# Nanobody mutations at the surface of peptidyl-prolyl cis-trans isomerase C

A phenylalanine on a loop of the target, peptidyl-prolyl cis-trans isomerase C, was the landmark of this site, touched by both the framework and the CDR3 loop of the starting nanobody. All structures and binding outcomes here were computed predictions, not measurements.

Target sequence: MARATARHILVSTEAKCNELKAAIEGGADFAEVAKENSSCPSSRQGGDLGSFGPGQMVKEFDTVVFSAPINVVQGPVKTQFGYHLLEVTSRQD

Starting nanobody: QVQLQESGGGLVQPGGSLRLSCAASGFTFSNYAMSWVRQAPGEGREWVSGISGRGGRTDYADSVKGRFTIARDNVKNTLYLLMDSLKSDDTAVYYCAKALARSDNFYEPALGSWGQGTQVTVSS

The two are predicted to dock like this:
Amino acid sequence: MARATARHILVSTEAKCNELKAAIEGGADFAEVAKENSSCPSSRQGGDLGSFGPGQMVKEFDTVVFSAPINVVQGPVKTQFGYHLLEVTSRQD
Amino acid sequence: QVQLQESGGGLVQPGGSLRLSCAASGFTFSNYAMSWVRQAPGEGREWVSGISGRGGRTDYADSVKGRFTIARDNVKNTLYLLMDSLKSDDTAVYYCAKALARSDNFYEPALGSWGQGTQVTVSS
């Protein structure tokens, strides 16, 4: 069964999400950006979502997690909670 | 099919208390983490609190920590939110949410099924 680990940042607007994405692409540390900006309680652990398989997260996350390059920030990903940045930290297919 | 039915909302003065309930059916309740999520007028959904399937792990948004208590009764298949010291900022529709999978993850990306919501209004 496919498994992945990932981390994320949740913000309320697409503009803020794009701003943070650019900061991370420019060298800002993802975990620190998450601690400072993410509204999800996972922010306390740098946005860490732990290990999961297909179907354990919302569909928008599954699409990204099981196709994106490892350690490359993705997003914005829109969910009913807002806009997410998402980064796969490991994957086993 | 999964059904979640919230109740216990109402109009309350600042400093007051309410207990919200969520009756769950259509799934094995104790296998799934559950959360409360709220939505104020004109705002997105805000995660409030979560509880693991067996009830041993809980967490709260900083905005409600110390004032709200999440609990569950796995015999009655009911989730609760005990709200004390209510403020006007707590005015919202409160939703019961079920984790998508059998895991103890109860944060936003892991939540799927939702109830219809119950209105809480805090006004002087």

Numbering runs sequentially along each chain and follows no antibody scheme, and all mutations were in the binder. At the start, binder V37, R45, E108 and W114 gathered around that phenylalanine, target F81. CDR3 also reached target Q56, M57 and V58, while binder D59 and D62 formed salt bridges with target R44. Each variant was compared with the baseline, the best design up to that point.

## E to D at position 108

The predicted affinity of the variant with E to D at position 108 came out behind the baseline. E108 had rested against target L10, C40 and F81, whereas the variant could not be placed reliably. Aspartate keeps the charge but is one methylene shorter, so it may have lacked the reach this version of the loop needed. E108 stayed.

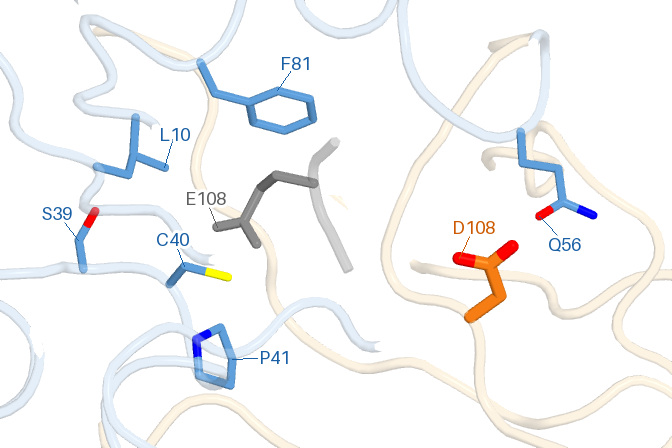
E to D at position 108, overlaid on the baseline pose, with the old side chain gray, the new one orange and target residues including L10, C40 and F81 blue. In every panel, a dashed line is a polar contact in that particular model; the description keeps to bonds found in a majority of the models.

## P to L at position 109

With P to L at position 109, the binder was predicted to hold the target more strongly. Proline had touched target H8 and F61 and made a backbone hydrogen bond with target V58. Leucine preserved these and added target L49 and H84, although binder L100 lost target Q56. The longer hydrophobic side chain probably filled this pocket more fully, and L109 entered the baseline.

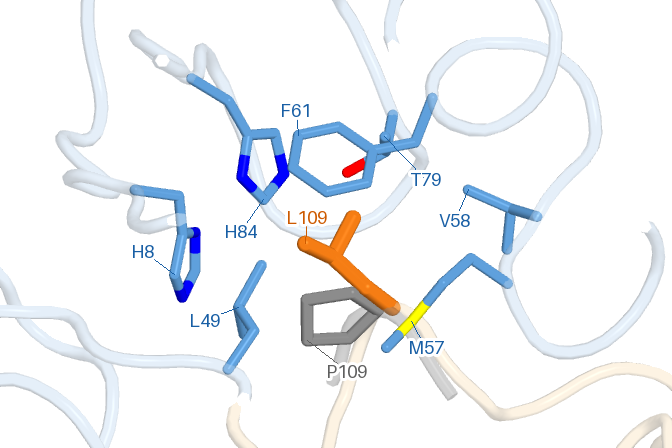
P to L at position 109, with target H8, L49, V58, F61 and H84.

## A to G at position 101 and L to D at position 111

Together, A to G at position 101 and L to D at position 111 were expected to weaken binding greatly. A101 had contacted target Q56, and L111 had grazed target V58 and F81. No dependable binding geometry emerged for the variant. Glycine may have loosened the loop, or aspartate may have put charge too near hydrophobic surface. Neither was kept.

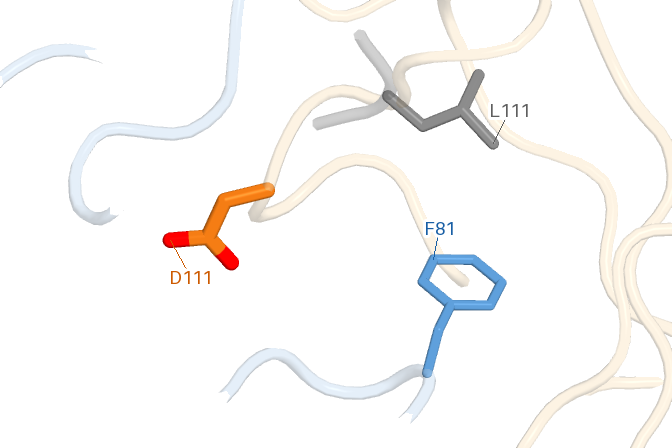
L to D at position 111, overlaid on the baseline pose beside target F81.

## E to D at position 108 and L to V at position 109

Modelled affinity fell far behind the baseline with E to D at position 108 and L to V at position 109. E108 had met target L10, C40 and F81, and L109 had occupied the pocket of target H8, L49, F61 and H84. The variant's placement was uncertain. Shortening both neighbours perhaps left this loop too little support, and the pair was set aside.

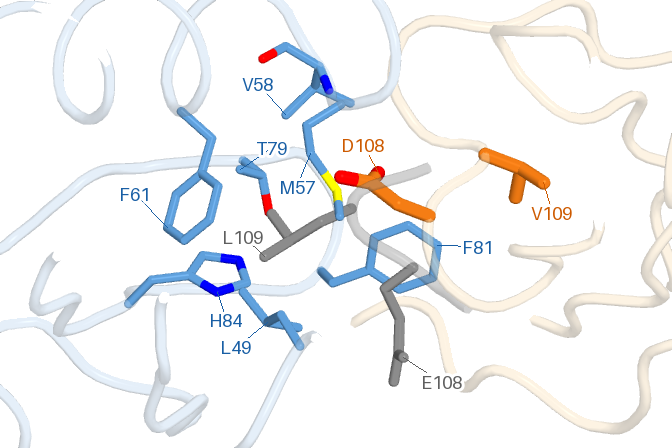
E to D at position 108 and L to V at position 109, overlaid on the baseline pose near target L49, F61, F81 and H84.

## S to L at position 103

Given S to L at position 103, the nanobody was computed to bind more tightly. Serine had only brushed target Q56, while leucine settled against it. Glutamine has methylene groups and a flat amide face, which plausibly offered the larger side chain a packing surface. L103 was carried forward.

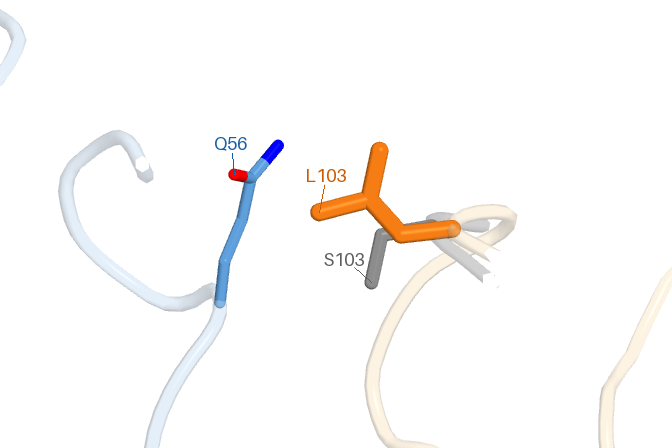
S to L at position 103, with target Q56.

## R to P at position 102 and E to D at position 108

Combining R to P at position 102 with E to D at position 108 was expected to weaken binding. Neither residue at 102 had a lasting contact with the target. D108 retained target F81 but gave up target L10 and C40, the most visible candidate for the cost. The baseline was unchanged.

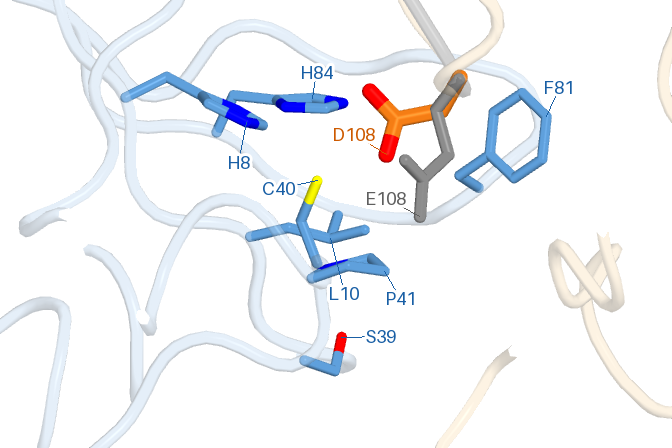
E to D at position 108, with target L10, C40 and F81.

## E to D at position 108, alongside L103 and L109

On its own, E to D at position 108 left predicted affinity far behind this baseline. Glutamate's contacts with target L10, C40 and F81 gave way to a complex with no trustworthy arrangement. Shortening was therefore costly here even without proline at 102, and E108 remained.

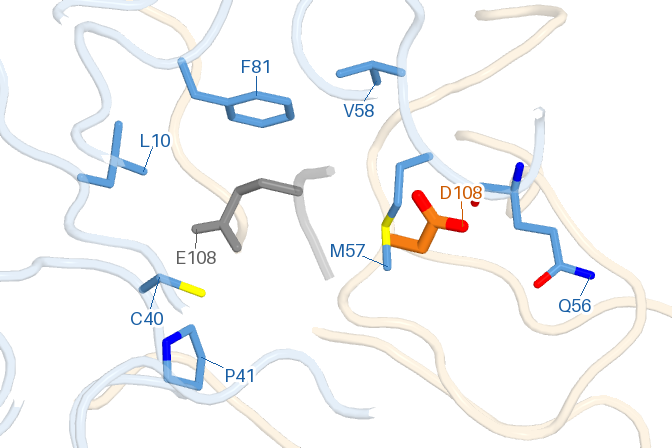
E to D at position 108, overlaid on the baseline pose near target L10, C40, P41 and F81.

## G to D at position 112

With G to D at position 112, the binder was predicted to bind less strongly. Neither residue engaged the target consistently, but binder L100 traded target M57 and V58 for target Q56. Glycine allows backbone angles that other residues resist, so replacing it may have shifted the loop. G112 was retained.

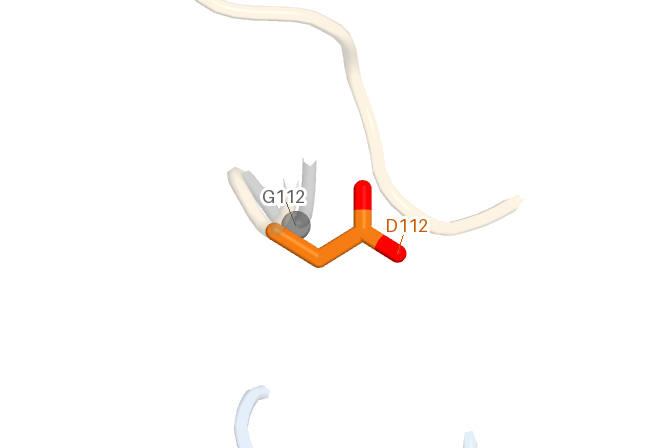
G to D at position 112, with no target residue near enough to be drawn.

## L to I at position 109

The mutation L to I at position 109 was expected to weaken binding. Isoleucine kept target L49, F61 and the backbone bond to V58, but leaned on target M57 and V58 in place of H8 and H84. Binder Y107 gained target C40. Branching nearer the backbone may have drawn the side chain away from the histidines without enough compensation. L109 stayed.

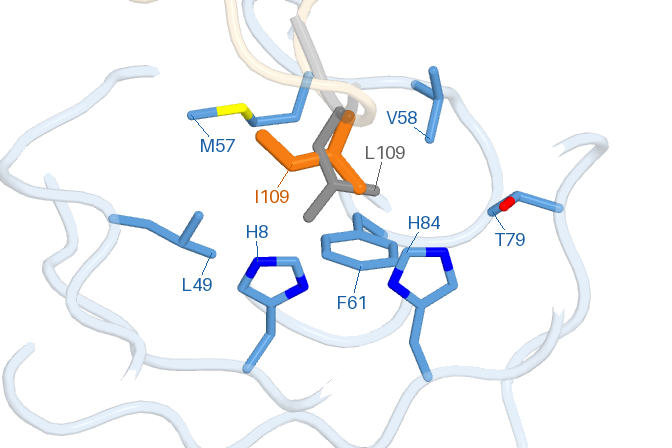
L to I at position 109, with target H8, L49, M57, V58, F61 and H84.

## R to P at position 102 and N to Y at position 105

The computed affinity of the variant with R to P at position 102 and N to Y at position 105 came out ahead. Position 102 still made no persistent contact. Asparagine had skimmed target L49 and M57, whereas tyrosine lay against both, and binder Y107 gained target C40. An aromatic ring suits such hydrophobic side chains, though this variant alone could not apportion the credit. Both mutations joined the baseline.

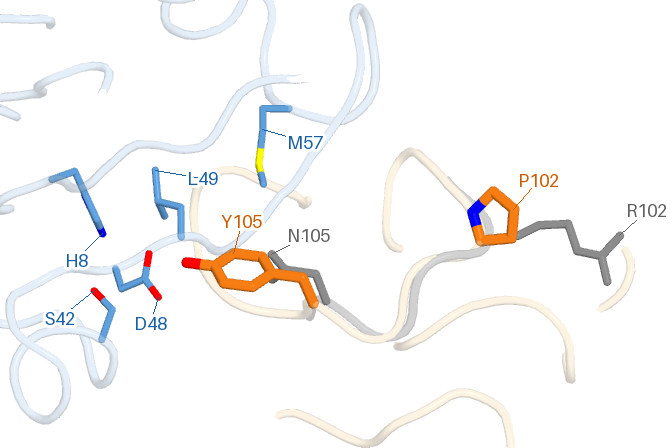
N to Y at position 105 and R to P at position 102, with target H8, S42, L49 and M57.

## L to P at position 100 and L to Y at position 103

Carrying L to P at position 100 and L to Y at position 103, the binder was predicted to bind far less strongly. Proline kept target Q56 but lost target M57 and V58. Y103 also held target Q56, adding target F52 and a hydrogen bond to the backbone of target S51, while binder L111 gained target F81. The lost hydrophobic packing or proline's backbone constraint may have outweighed these additions, but tyrosine's own effect was unresolved. Both were dropped.

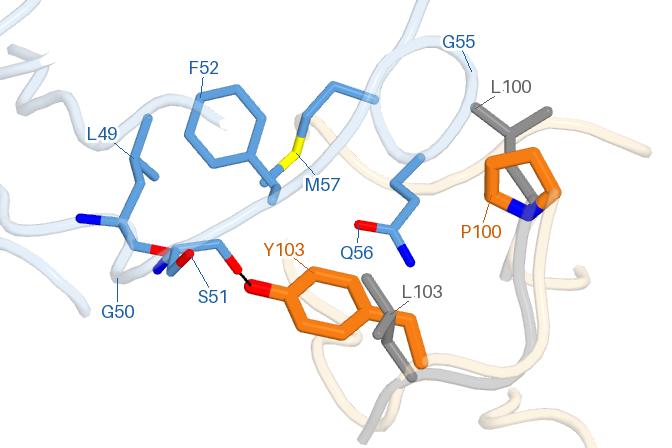
L to P at position 100 and L to Y at position 103, with target S51, F52, Q56 and M57.

## D to S at position 59 and L to H at position 109

The pairing of D to S at position 59 and L to H at position 109 was expected to weaken binding sharply. D59, in CDR2, had formed a salt bridge with target R44, and L109 had sat among target H8, L49, F61 and H84. The variant had no convincing docked structure. Removing the charge or putting a polar ring in the pocket could each have contributed, and neither mutation was adopted.

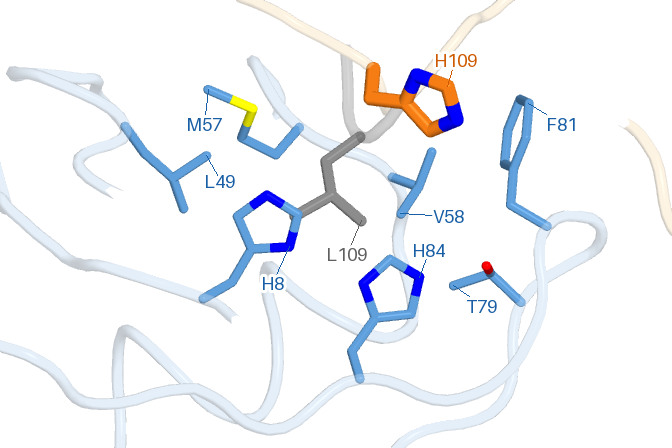
L to H at position 109, overlaid on the baseline pose near target H8, L49, V58 and H84.

## L to H at position 103 and Y to E at position 105

Predicted affinity trailed the baseline after L to H at position 103 and Y to E at position 105. Histidine maintained leucine's contact with target Q56. Glutamate, however, let go of target L49 and M57, and binder Y107 lost target C40. A carboxylate was probably a poor match for that hydrophobic patch. The baseline stood.

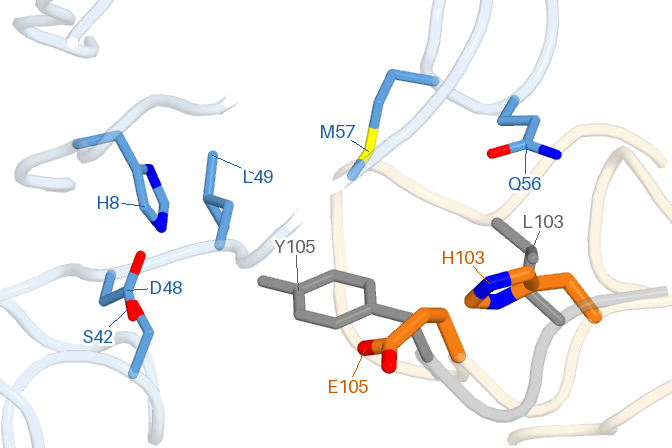
Y to E at position 105 and L to H at position 103, with target L49, Q56 and M57.

## Y to N at position 105

With Y to N at position 105, the nanobody was modelled as binding less strongly. Tyrosine's packing against target L49 and M57 dwindled to a faint touch on M57, and binder Y107 again lost target C40. Because P102 remained, this reversal isolated a benefit from the tyrosine, which was kept.

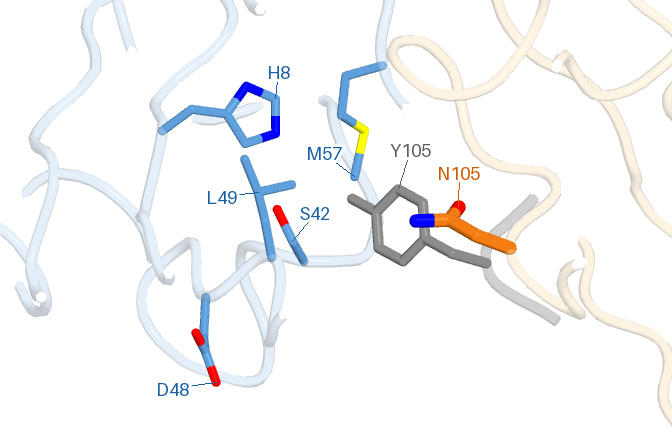
Y to N at position 105, with target H8, S42, L49 and M57.

## Y to R at position 105 and Y to S at position 107

Making Y to R at position 105 and Y to S at position 107 was expected to weaken binding greatly. Arginine lay along target L49 and G50 and hydrogen-bonded to the L49 backbone, but left target M57. Serine only grazed target P41 and L49, where Y107 had covered target C40 and P41. Binder L100 lost target V58 and binder E108 lost target C40, although binder L109 gained packing against V58. Removing both rings seemed to unsettle much of the loop, and the tyrosines stayed.

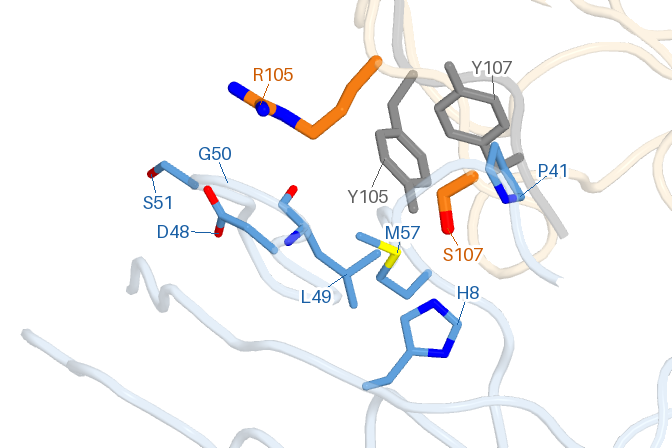
Y to R at position 105 and Y to S at position 107, with target P41, L49, G50 and M57.

## E to D at position 108 and L to V at position 109, alongside P102, L103 and Y105

The predicted affinity of the variant with E to D at position 108 and L to V at position 109 came out ahead of this baseline. D108 kept target F81 and released target L10 and C40. V109 gave up target H8, L49 and H84, but retained target F61 and the backbone bond to V58, against which it now also packed. Meanwhile binder Y105 gained a hydrogen bond to target H8 and contact with target S42.

The same pair had fared far worse before P102, L103 and Y105 were present. One reading is that the smaller side chains let Y105 settle closer, an exchange unavailable to the earlier loop. Both mutations were carried forward.

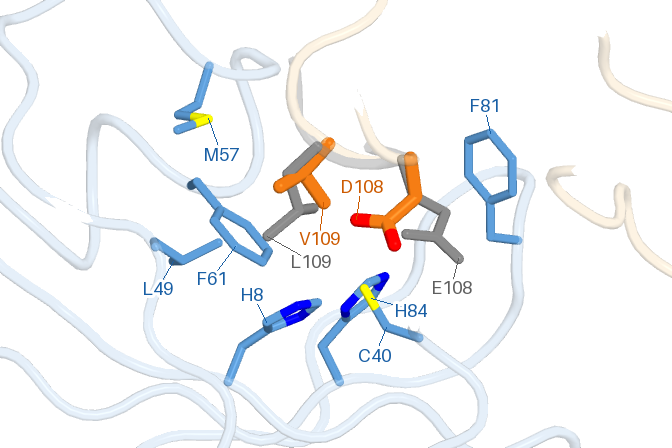
L to V at position 109 and E to D at position 108, with target H8, C40, L49, F61 and F81.

## L to Y at position 100

With L to Y at position 100, the binder was predicted to bind far less strongly. Tyrosine touched target Q56, M57 and V58 just as leucine had, and binder V109 gained target M57, so the contacts did not explain the loss. L100 was retained.

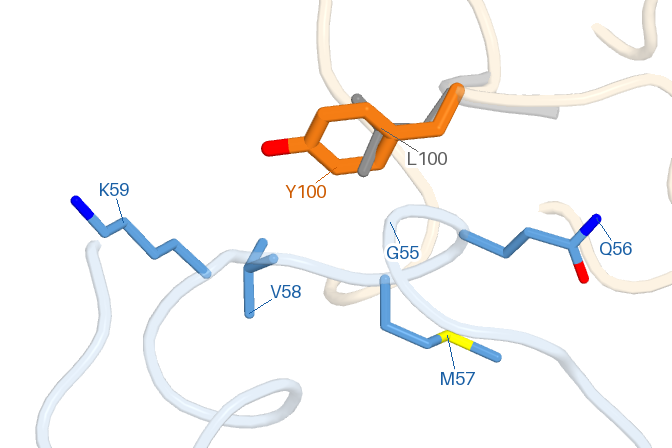
L to Y at position 100, with target Q56, M57, V58 and K59.

## The resulting design

The best design combined R to P at position 102, S to L at position 103, N to Y at position 105, E to D at position 108 and P to V at position 109. Its predicted binding was far better than that of the starting nanobody, and its interface was modelled with confidence.

Final sequence: QVQLQESGGGLVQPGGSLRLSCAASGFTFSNYAMSWVRQAPGEGREWVSGISGRGGRTDYADSVKGRFTIARDNVKNTLYLLMDSLKSDDTAVYYCAKALAPLDYFYDVALGSWGQGTQVTVSS

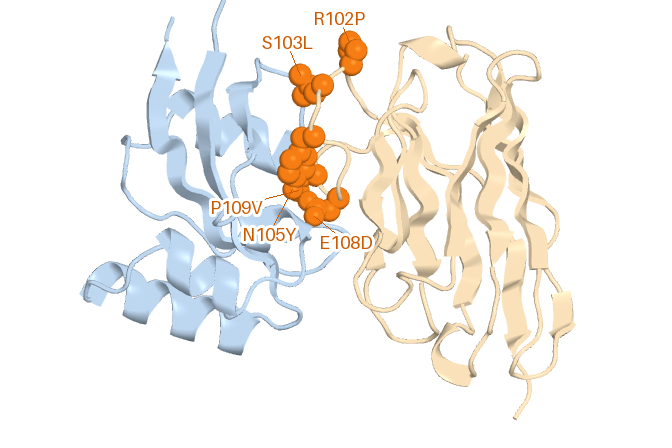
The whole final complex, with the target pale blue, the binder pale orange and the side chains that differ from the start as orange spheres.

## What the target wanted from a binder

The predictions favored a largely hydrophobic CDR3 backed by framework contacts. Binder V37, R45, D108 and W114 surrounded target F81, with R45 also hydrogen-bonding to target Q80. Binder W47 and Y107 covered target P41, and Y107 reached target C40. The starting salt bridges to target R44 were not among the final contacts.

Within CDR3, the models favored leucine at 100 against target Q56, M57 and V58, leucine at 103 against target Q56, and tyrosine at 105 across target L49 and M57. Position 109 suited an aliphatic residue that met target F61 and kept the backbone bond to target V58. Its preferred size depended on the rest of the loop: E108 with L109 led earlier, while D108 with V109 came ahead only alongside P102, L103 and Y105.

The predictions disfavored tyrosine at 100, asparagine at 105, isoleucine in place of leucine at 109, aspartate at 112, and aspartate at 108 in every loop lacking Y105. Proline at 100, glycine at 101, charge at 105 or 111, serine at 107 and histidine at 109 appeared only in losing pairs, so the case against each was less certain.